# Changing a nanobody against a bacterial DUF4186 protein

An arginine projected from a helix of the target, a bacterial DUF4186 domain-containing protein, and met a glutamate of the starting nanobody. Around it lay a site made of helices and loops. All structures and binding changes described here were a model's predictions, not experimental observations.

Target sequence: MRDLDAVFDALANSAFRRRFALGVREGRYLRERGMETVVAQAHELIARRLAPQAPLNDGKQTPFRGHPVFIAQHATATCCRTCLAKWHGIAAGKVLDDAERQHVVAAIERWLRAQPMPPAAETKDNPQRELPF

Starting nanobody: EVQLLESGGGLVQPGGSLRLSCAASGRTSGILIMAWFRQAPGKERELVSEIMTAGSTNYADSVKGRFTISRDNSKNTLYLQMNSLKPEDTAVYYCNALALRGVRLSDYWGQGTLVTVSS

Modelled complex:
């Protein structure tokens, strides 16, 4: 399992991974629910959808939108077991242990904390000032 | 709180088609993912297909290209179009909704609908 600083240095050099940012809806969800709640949801989502030995459709199961954790998974290469092996040194073909699940959620949280906060809810009448993506 | 009711199962010959429906009612807010599972006699329940609230879909390898999951938001109904059916598709098919309730994930299950593929 690779050190998280080393992983984030590698992600910074990936054109594909650098493009991910929270959309307006996902950023507002994070603001409204709070980081603690979203991180707890990340633990649940990772345990259910990534941790099993052979998750459904290993490389395409994580949506590109719909929840801040999903976007973070693509940005941090925690979206599938193939990506976990390549970017994080976490072997495929086994259930993720507690340390591996904590590492995945730590990567997600670190990325989320680095994101700019979206406009407050009262700016929803503005057509979003041009979505960043 | 979420109630799921499947319909559309039945007996069909190999190569035939069926369309399953799952009507969702009750507290449907917070649903992230709806899915179809199946359980053949003597086997464990397996995921067939899922669709996220935002519309993206996933399929088990064994059904890819033959089955199509879709959703009608105006009717709160999930569908599974099953084409080119094979005897190994014989199973009870279950509708599933995965919802966030606060920080917890909760599963809701339908009663199931039987699909039999036999000559």
């Amino acid at each position: 399992m690779r050190d998280l600083d080393a992983v984030f240095d590698a992600l910074a050099n990936s054109a594909f991974r650098r493009r991910f940012a929270l959309g307006v809806r996902e950023g507002r969800y994070l603001r409204e629910r709070g980081m603690e709640t979203v991180v707890a949801q990340a633990h649940e989502l990772i345990a259910r959808r990534l941790a099993p030995q052979a998750p459904l459709n290993d490389g395409k199961q994580t949506p590109f939108r719909g929840h801040p954790v999903f976007i973070a998974q693509h940005a941090t290469a925690t979206c599938c077991r193939t990506c976990l092996a390549k970017w994080h040194g976490i072997a495929a073909g086994k259930v993720l242990d507690d340390a591996e699940r904590q590492h995945v959620v730590a990567a997600i949280e670190r990325w989320l904390r680095a994101q700019p906060m979206p406009p407050a809810a009262e700016t929803k009448d503005n057509p979003q000032r041009e979505l960043p993506f | 709180e979420v109630q799921l009711l499947e319909s559309g199962g039945g007996l069909v010959q190999p190569g035939g088609s069926l369309r399953l429906s799952c009507a969702a009612s009750g507290r449907t807010s917070g649903i992230l993912i709806m899915a179809w599972f199946r359980q053949a006699p003597g086997k464990e329940r397996e995921l067939v297909s899922e669709i996220m609230t935002a519309g993206s879909t996933n399929y088990a390898d064994s059904v890819k290209g033959r089955f199509t999951i879709s959703r009608d938001n105006s009717k709160n109904t999930l569908y599974l179009q099953m084409n080119s059916l094979k005897p190994e598709d014989t199973a009870v098919y279950y509708c599933n909704a995965l919802a966030l309730r606060g920080v917890r994930l909760s599963d809701y299950w339908g009663q199931g609908t039987l699909v039999t593929v036999s000559s």

Residues are numbered sequentially along each chain, without an antibody numbering scheme. Each trial was built on and compared with the parent sequence, the best design up to that point.

## Trial 1: E50Q

Binder E50, in CDR2, formed the salt bridge with that arginine, target R49. Changing it to glutamine was predicted to weaken binding greatly, and the model could not place the variant reliably. Glutamine keeps the shape of glutamate without its charge, so the charge probably mattered.

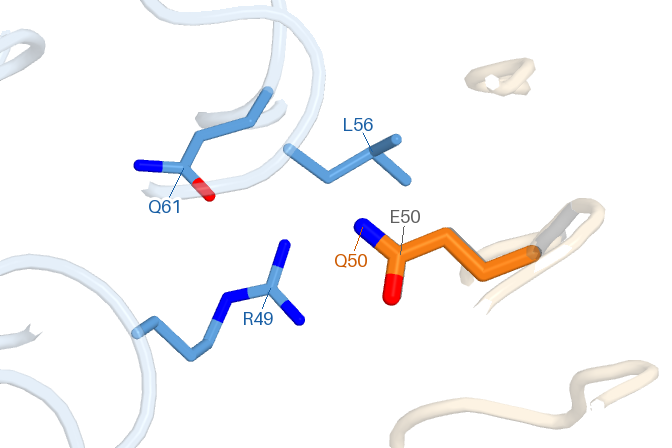
E50Q overlaid on the parent pose near target R49, L56 and Q61, with the old side chain gray, the new one orange and target residues blue. Only one of the repeated predictions is pictured each time, with dashes for its possible hydrogen bonds; some don't hold up in repeat predictions, and the text doesn't count them.

## Trial 2: L32Y and L100A

In the binder, L32 of CDR1 grazed target L45, and L100 of CDR3 rested against target Q41. The calculation strongly disfavored this pair and gave no dependable arrangement. Tyrosine may have crowded the interface, or alanine may have left a gap.

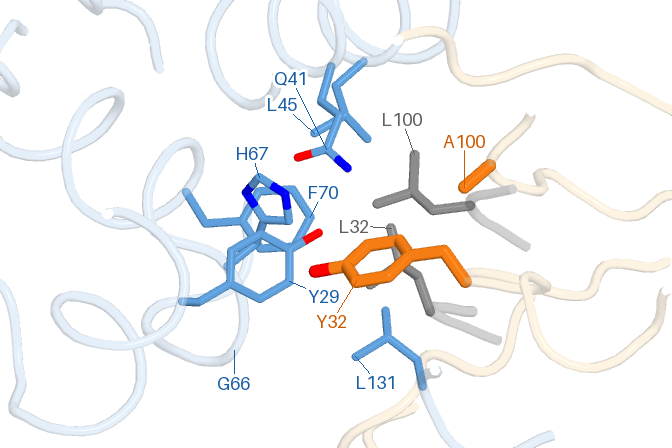
L32Y and L100A near target Q41, L45, H67 and F70.

## Trial 3: E50D

Aspartate replaced binder E50, the partner of target R49. This was predicted to be very harmful, and the binding mode became uncertain. Aspartate keeps the charge but is one carbon shorter. Together with E50Q, the result suggested that the salt bridge needed both charge and reach.

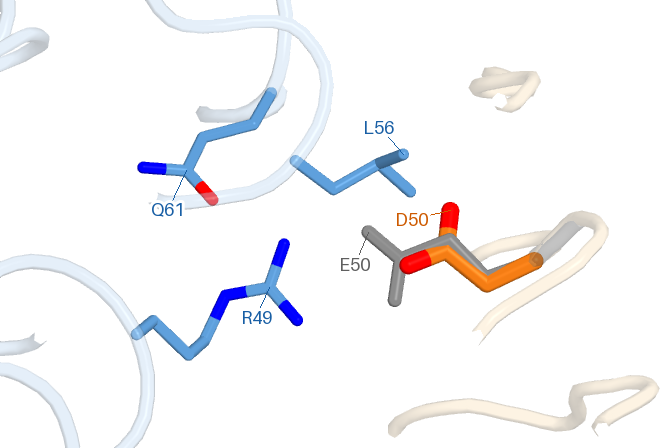
E50D overlaid on the parent pose near target R49, L56 and Q61.

## Trial 4: I33Y and N58S

Binder I33, in CDR1, lay against target R49, while N58, in CDR2, touched and hydrogen-bonded to target N57. The variant was predicted to bind worse, with no trustworthy pose. Extra bulk beside the salt bridge or the shorter reach of serine could have been responsible.

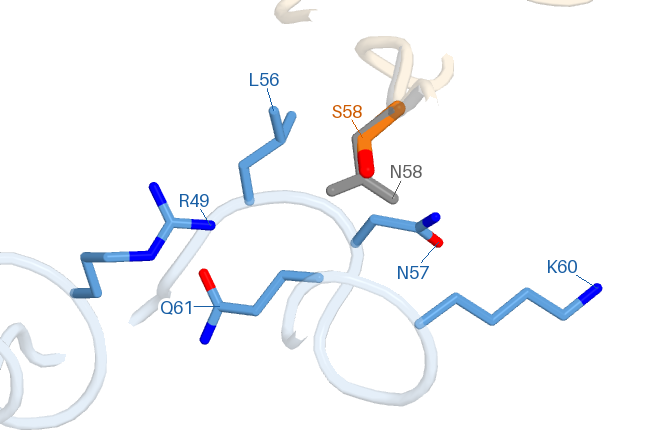
N58S overlaid on the parent pose near target L56, N57 and K60.

## Trial 5: M52I

Binder M52, in CDR2, contacted P63 in a target loop. Isoleucine was predicted to be harmless but no better. It kept the proline contact, suggesting that either aliphatic side chain served. Elsewhere, binder N58 lost its hydrogen bond to target N57, and binder K64 approached the like-charged target K60. The parent sequence stayed the same.

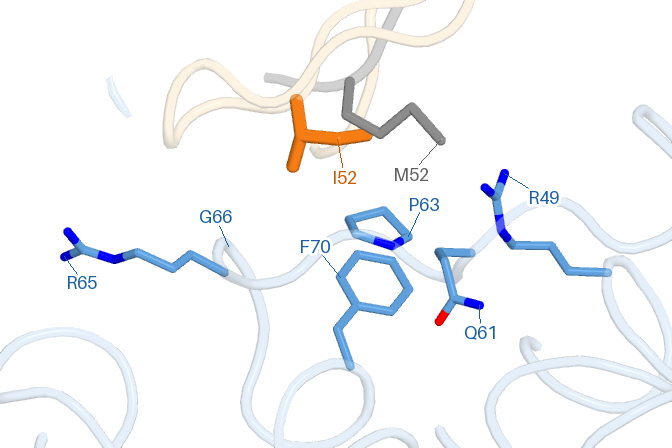
M52I near target R49, P63 and F70.

## Trial 6: M52F

The same binder methionine, resting on target P63, next became phenylalanine. This change was predicted to boost binding greatly and entered the parent sequence. The ring retained P63 and also reached target R49 and F70. Flat aromatic faces pack well against proline, arginine and other aromatic rings, so it probably filled this space more completely than methionine or isoleucine.

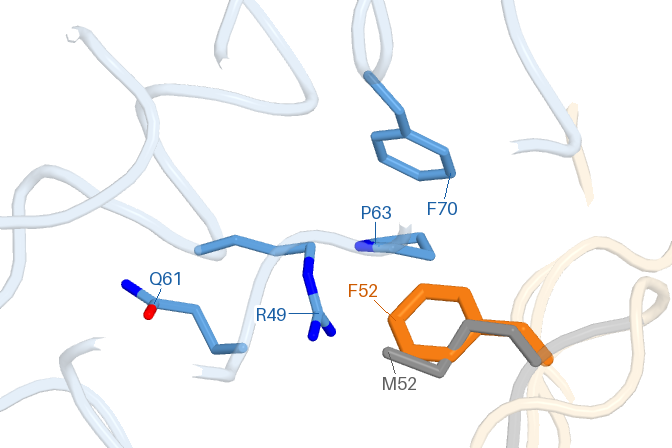
M52F among target R49, P63 and F70.

## Trial 7: A54T and G102R

Binder A54, in CDR2, touched target R65, and the backbone of G102, in CDR3, hydrogen-bonded to target Q41. Together the changes were predicted to diminish binding sharply, leaving the complex poorly defined. Both added bulk, and losing glycine may also have restricted the loop's shape, but neither could be blamed alone.

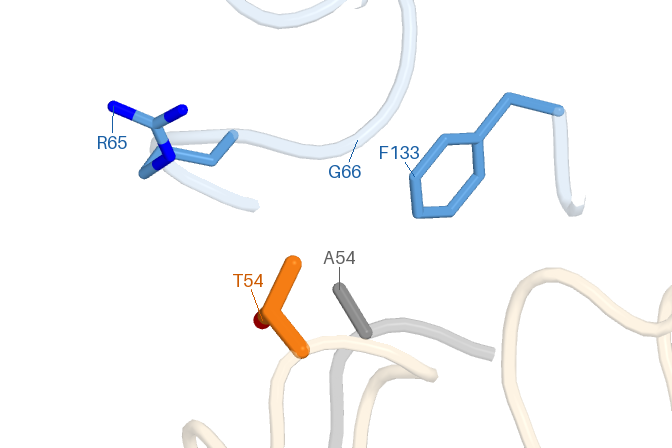
A54T near target R65, G66 and F133.

## Trial 8: N58K and L98D

Binder N58 hydrogen-bonded to target N57, and L98, in CDR3, leaned on target R48. The calculation disfavored the pair. Binder K58 touched target Q61 but sat near the positive R49. Binder D98 formed a salt bridge with target R48, while binder D107 lost its own. The variant thus seemed to exchange one salt bridge for another while giving up a hydrogen bond and adding repulsion.

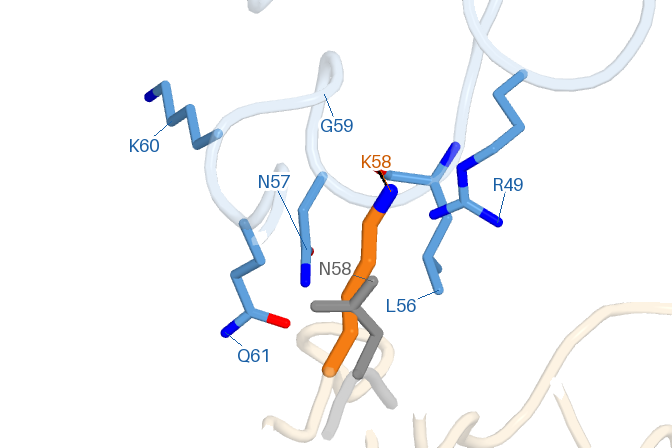
N58K near target R49, N57 and Q61.

## Trial 9: F52Y and A54S

Binder F52 lay among target R49, P63 and F70, with binder A54 against target R65. Adding a hydroxyl to each was predicted to weaken binding substantially. The nanobody shifted, although its S54 still touched target R65. Its Y52 kept target P63 and hydrogen-bonded to the backbone of Q61, but lost R49 and F70. The new bond apparently did not repay the lost packing, though serine may have shared the blame.

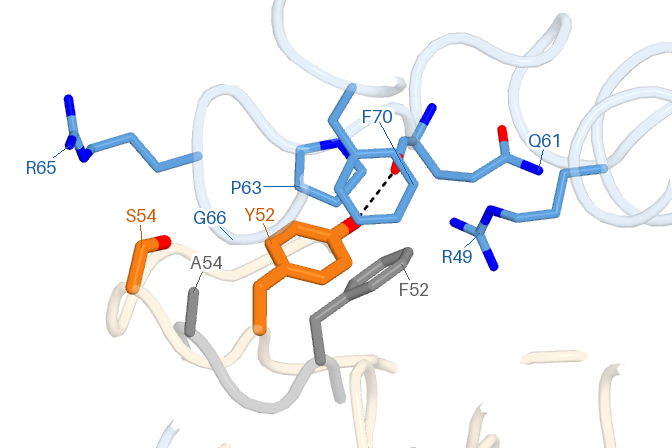
F52Y and A54S near target R49, Q61, P63, R65 and F70.

## Trial 10: T53N

Binder T53, in CDR2, had no consistent contact with the target. With asparagine there, the nanobody was predicted to bind better, and the change was carried forward. Binder N53 lay against target G66 and hydrogen-bonded to its backbone. Glycine leaves its backbone accessible, and the longer amide side chain probably reached where threonine could not.

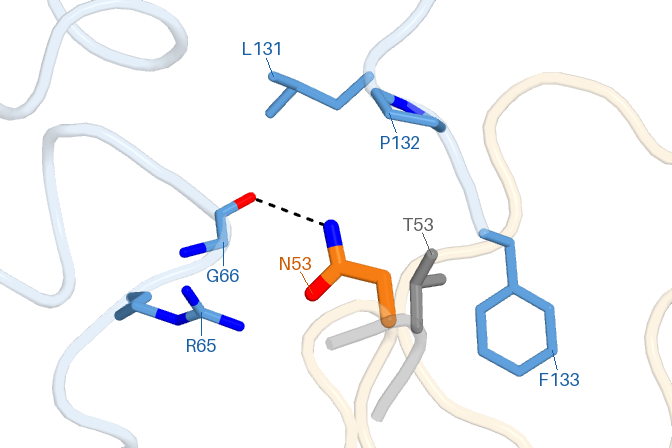
T53N near target R65, G66 and L131.

## Trial 11: L98Q and L100F

In the binder's CDR3, L98 now only brushed target R48, and L100 rested on target Q41. The combination was predicted to strengthen binding, and both changes joined the parent sequence. Binder Q98 remained marginal, whereas F100 spanned target Q41, L45 and H67. Binder N58 and K64 gained hydrogen bonds to target N57, while binder I33 lost its packing against target R49, and binder L105 against target E44 and L45. The ring's broader coverage was a plausible cause, but it was not tested alone.

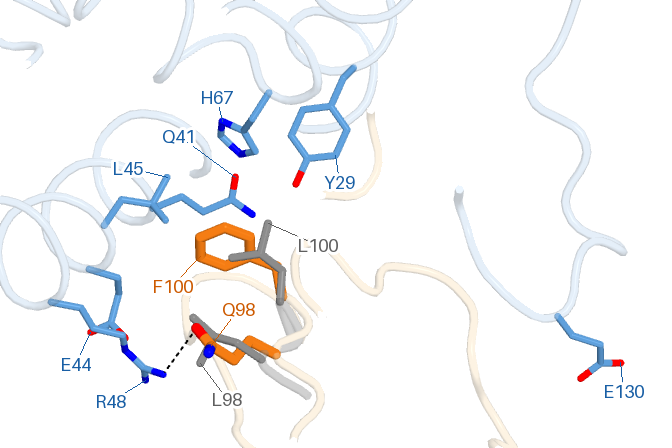
L98Q and L100F near target Q41, L45, R48 and H67.

## Trial 12: V103I

Binder V103, in CDR3, sat against T37 and A40 on a target helix. Isoleucine was predicted to leave binding about the same and was not kept. It touched the same residues, so its extra carbon apparently found nothing useful.

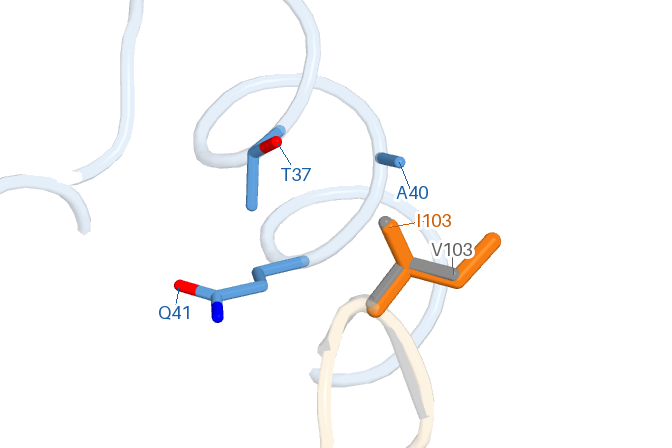
V103I near target T37, A40 and Q41.

## Trial 13: Q98N and L105W

Binder Q98 skimmed target R48, while L105, also in CDR3, touched R48 and made backbone hydrogen bonds with target E44 and R48. These changes were predicted to be harmful. Binder N98 made no lasting contact, and W105 covered target E44, L45 and R48 without those hydrogen bonds. Binder I33 regained target R49, but binder F100 traded target H67 for E44, and binder D107 lost its salt bridge. Accommodating tryptophan may have disturbed the loop, although the change at 98 could also have contributed.

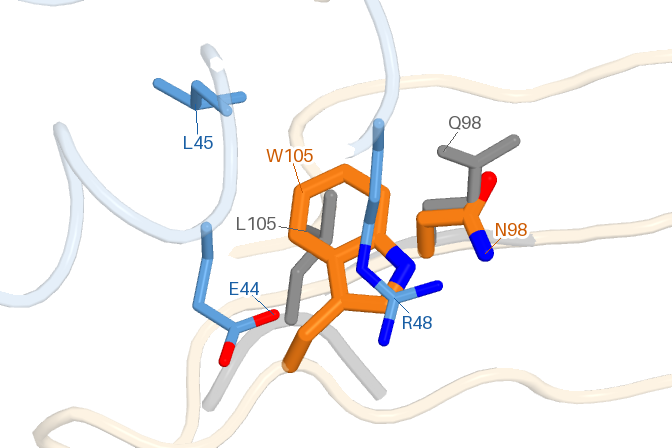
Q98N and L105W near target E44, L45 and R48.

## Trial 14: L32I and N53Y

Binder L32 by now nestled against target H67 and F70, and binder N53 bonded to the backbone of target G66. The variant was predicted to bind worse. Binder I32 only grazed target L45, and Y53 exchanged target G66 for L131. Either the lost aromatic neighbors or the lost hydrogen bond could have explained the decline.

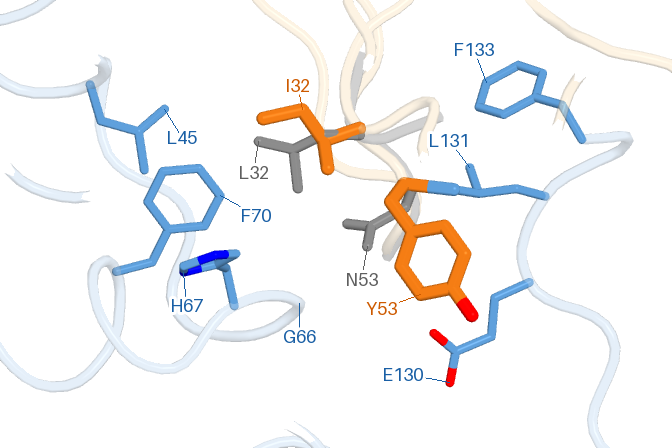
L32I and N53Y near target L45, G66, H67, F70 and L131.

## Trial 15: V103T

Threonine replaced binder V103, which contacted target T37 and A40. The calculation neither favored nor disfavored it, and valine stayed. The similarly shaped threonine kept those contacts, suggesting that this position tolerated some polarity.

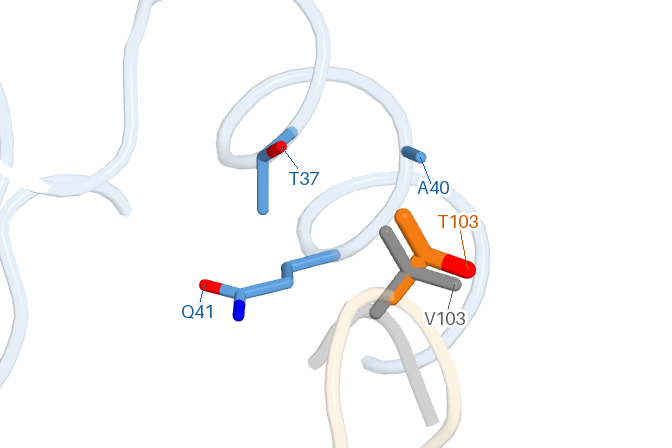
V103T near target T37, A40 and Q41.

## Trial 16: I31N and F100M

Binder I31, in CDR1, touched the target's terminal F133, and binder F100 covered target Q41, L45 and H67. The pair was predicted to diminish binding greatly. The nanobody moved, and its M100 kept target Q41 and L45 but lost H67. Target F133 still touched binder N31 and gained contacts with binder V2, A24 and G26. Meanwhile, binder N53 parted from target G66, and binder K64 lost its bond to target N57. Either change may have caused the shift that cost these interactions.

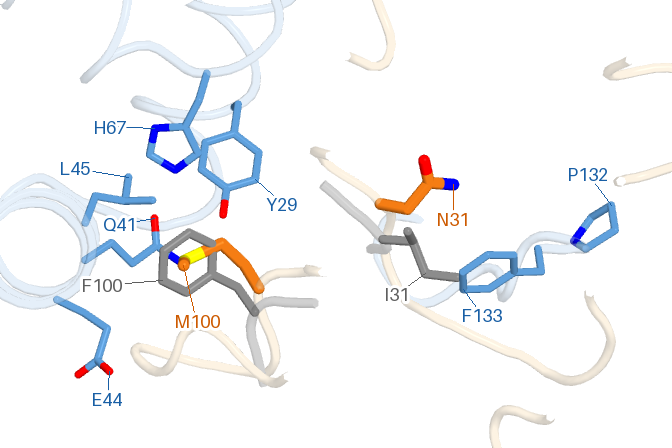
I31N and F100M near target Q41, L45, H67 and F133.

## The resulting design

The best design came from trial 11 and carried M52F, T53N, L98Q and L100F. It was predicted to bind far better than the starting nanobody, with a confidently modelled interface.

Final nanobody: EVQLLESGGGLVQPGGSLRLSCAASGRTSGILIMAWFRQAPGKERELVSEIFNAGSTNYADSVKGRFTISRDNSKNTLYLQMNSLKPEDTAVYYCNAQAFRGVRLSDYWGQGTLVTVSS

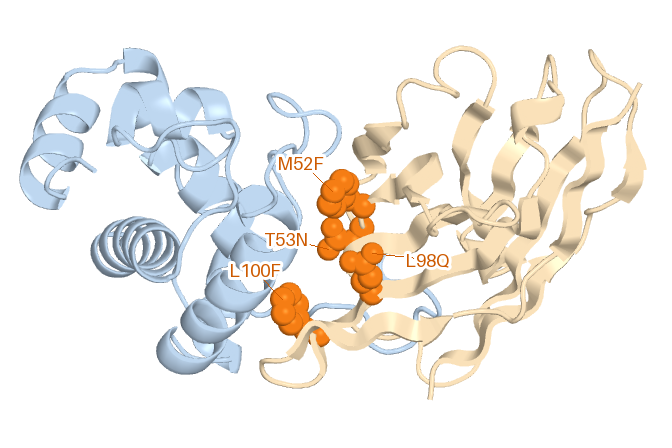
The final complex, with the target pale blue, the binder pale orange and the changed side chains as orange spheres.

## What this target wants from a binder

The predictions favored a binder built around target R49, with glutamate at binder position 50 for charge and reach, and phenylalanine at 52 against target R49, P63 and F70. They also favored asparagine at binder 53, bonding to the backbone of target G66.

Less certainly, since the evidence came from paired changes, they favored binder F100 across target Q41, L45 and H67, and binder L32 against target H67 and F70. The preferred design also kept small residues at binder 54 and 102, binder N58 bonded to target N57, and binder L105 and D107 engaging target R48. Binder position 103 accepted valine, isoleucine or threonine.

The calculation argued against shortening or neutralizing binder E50. It also disfavored variants that added a hydroxyl to binder F52, put a positive charge near target R49, or broke the salt bridge of binder D107. New contacts were generally not predicted to help when they came at the expense of these established ones.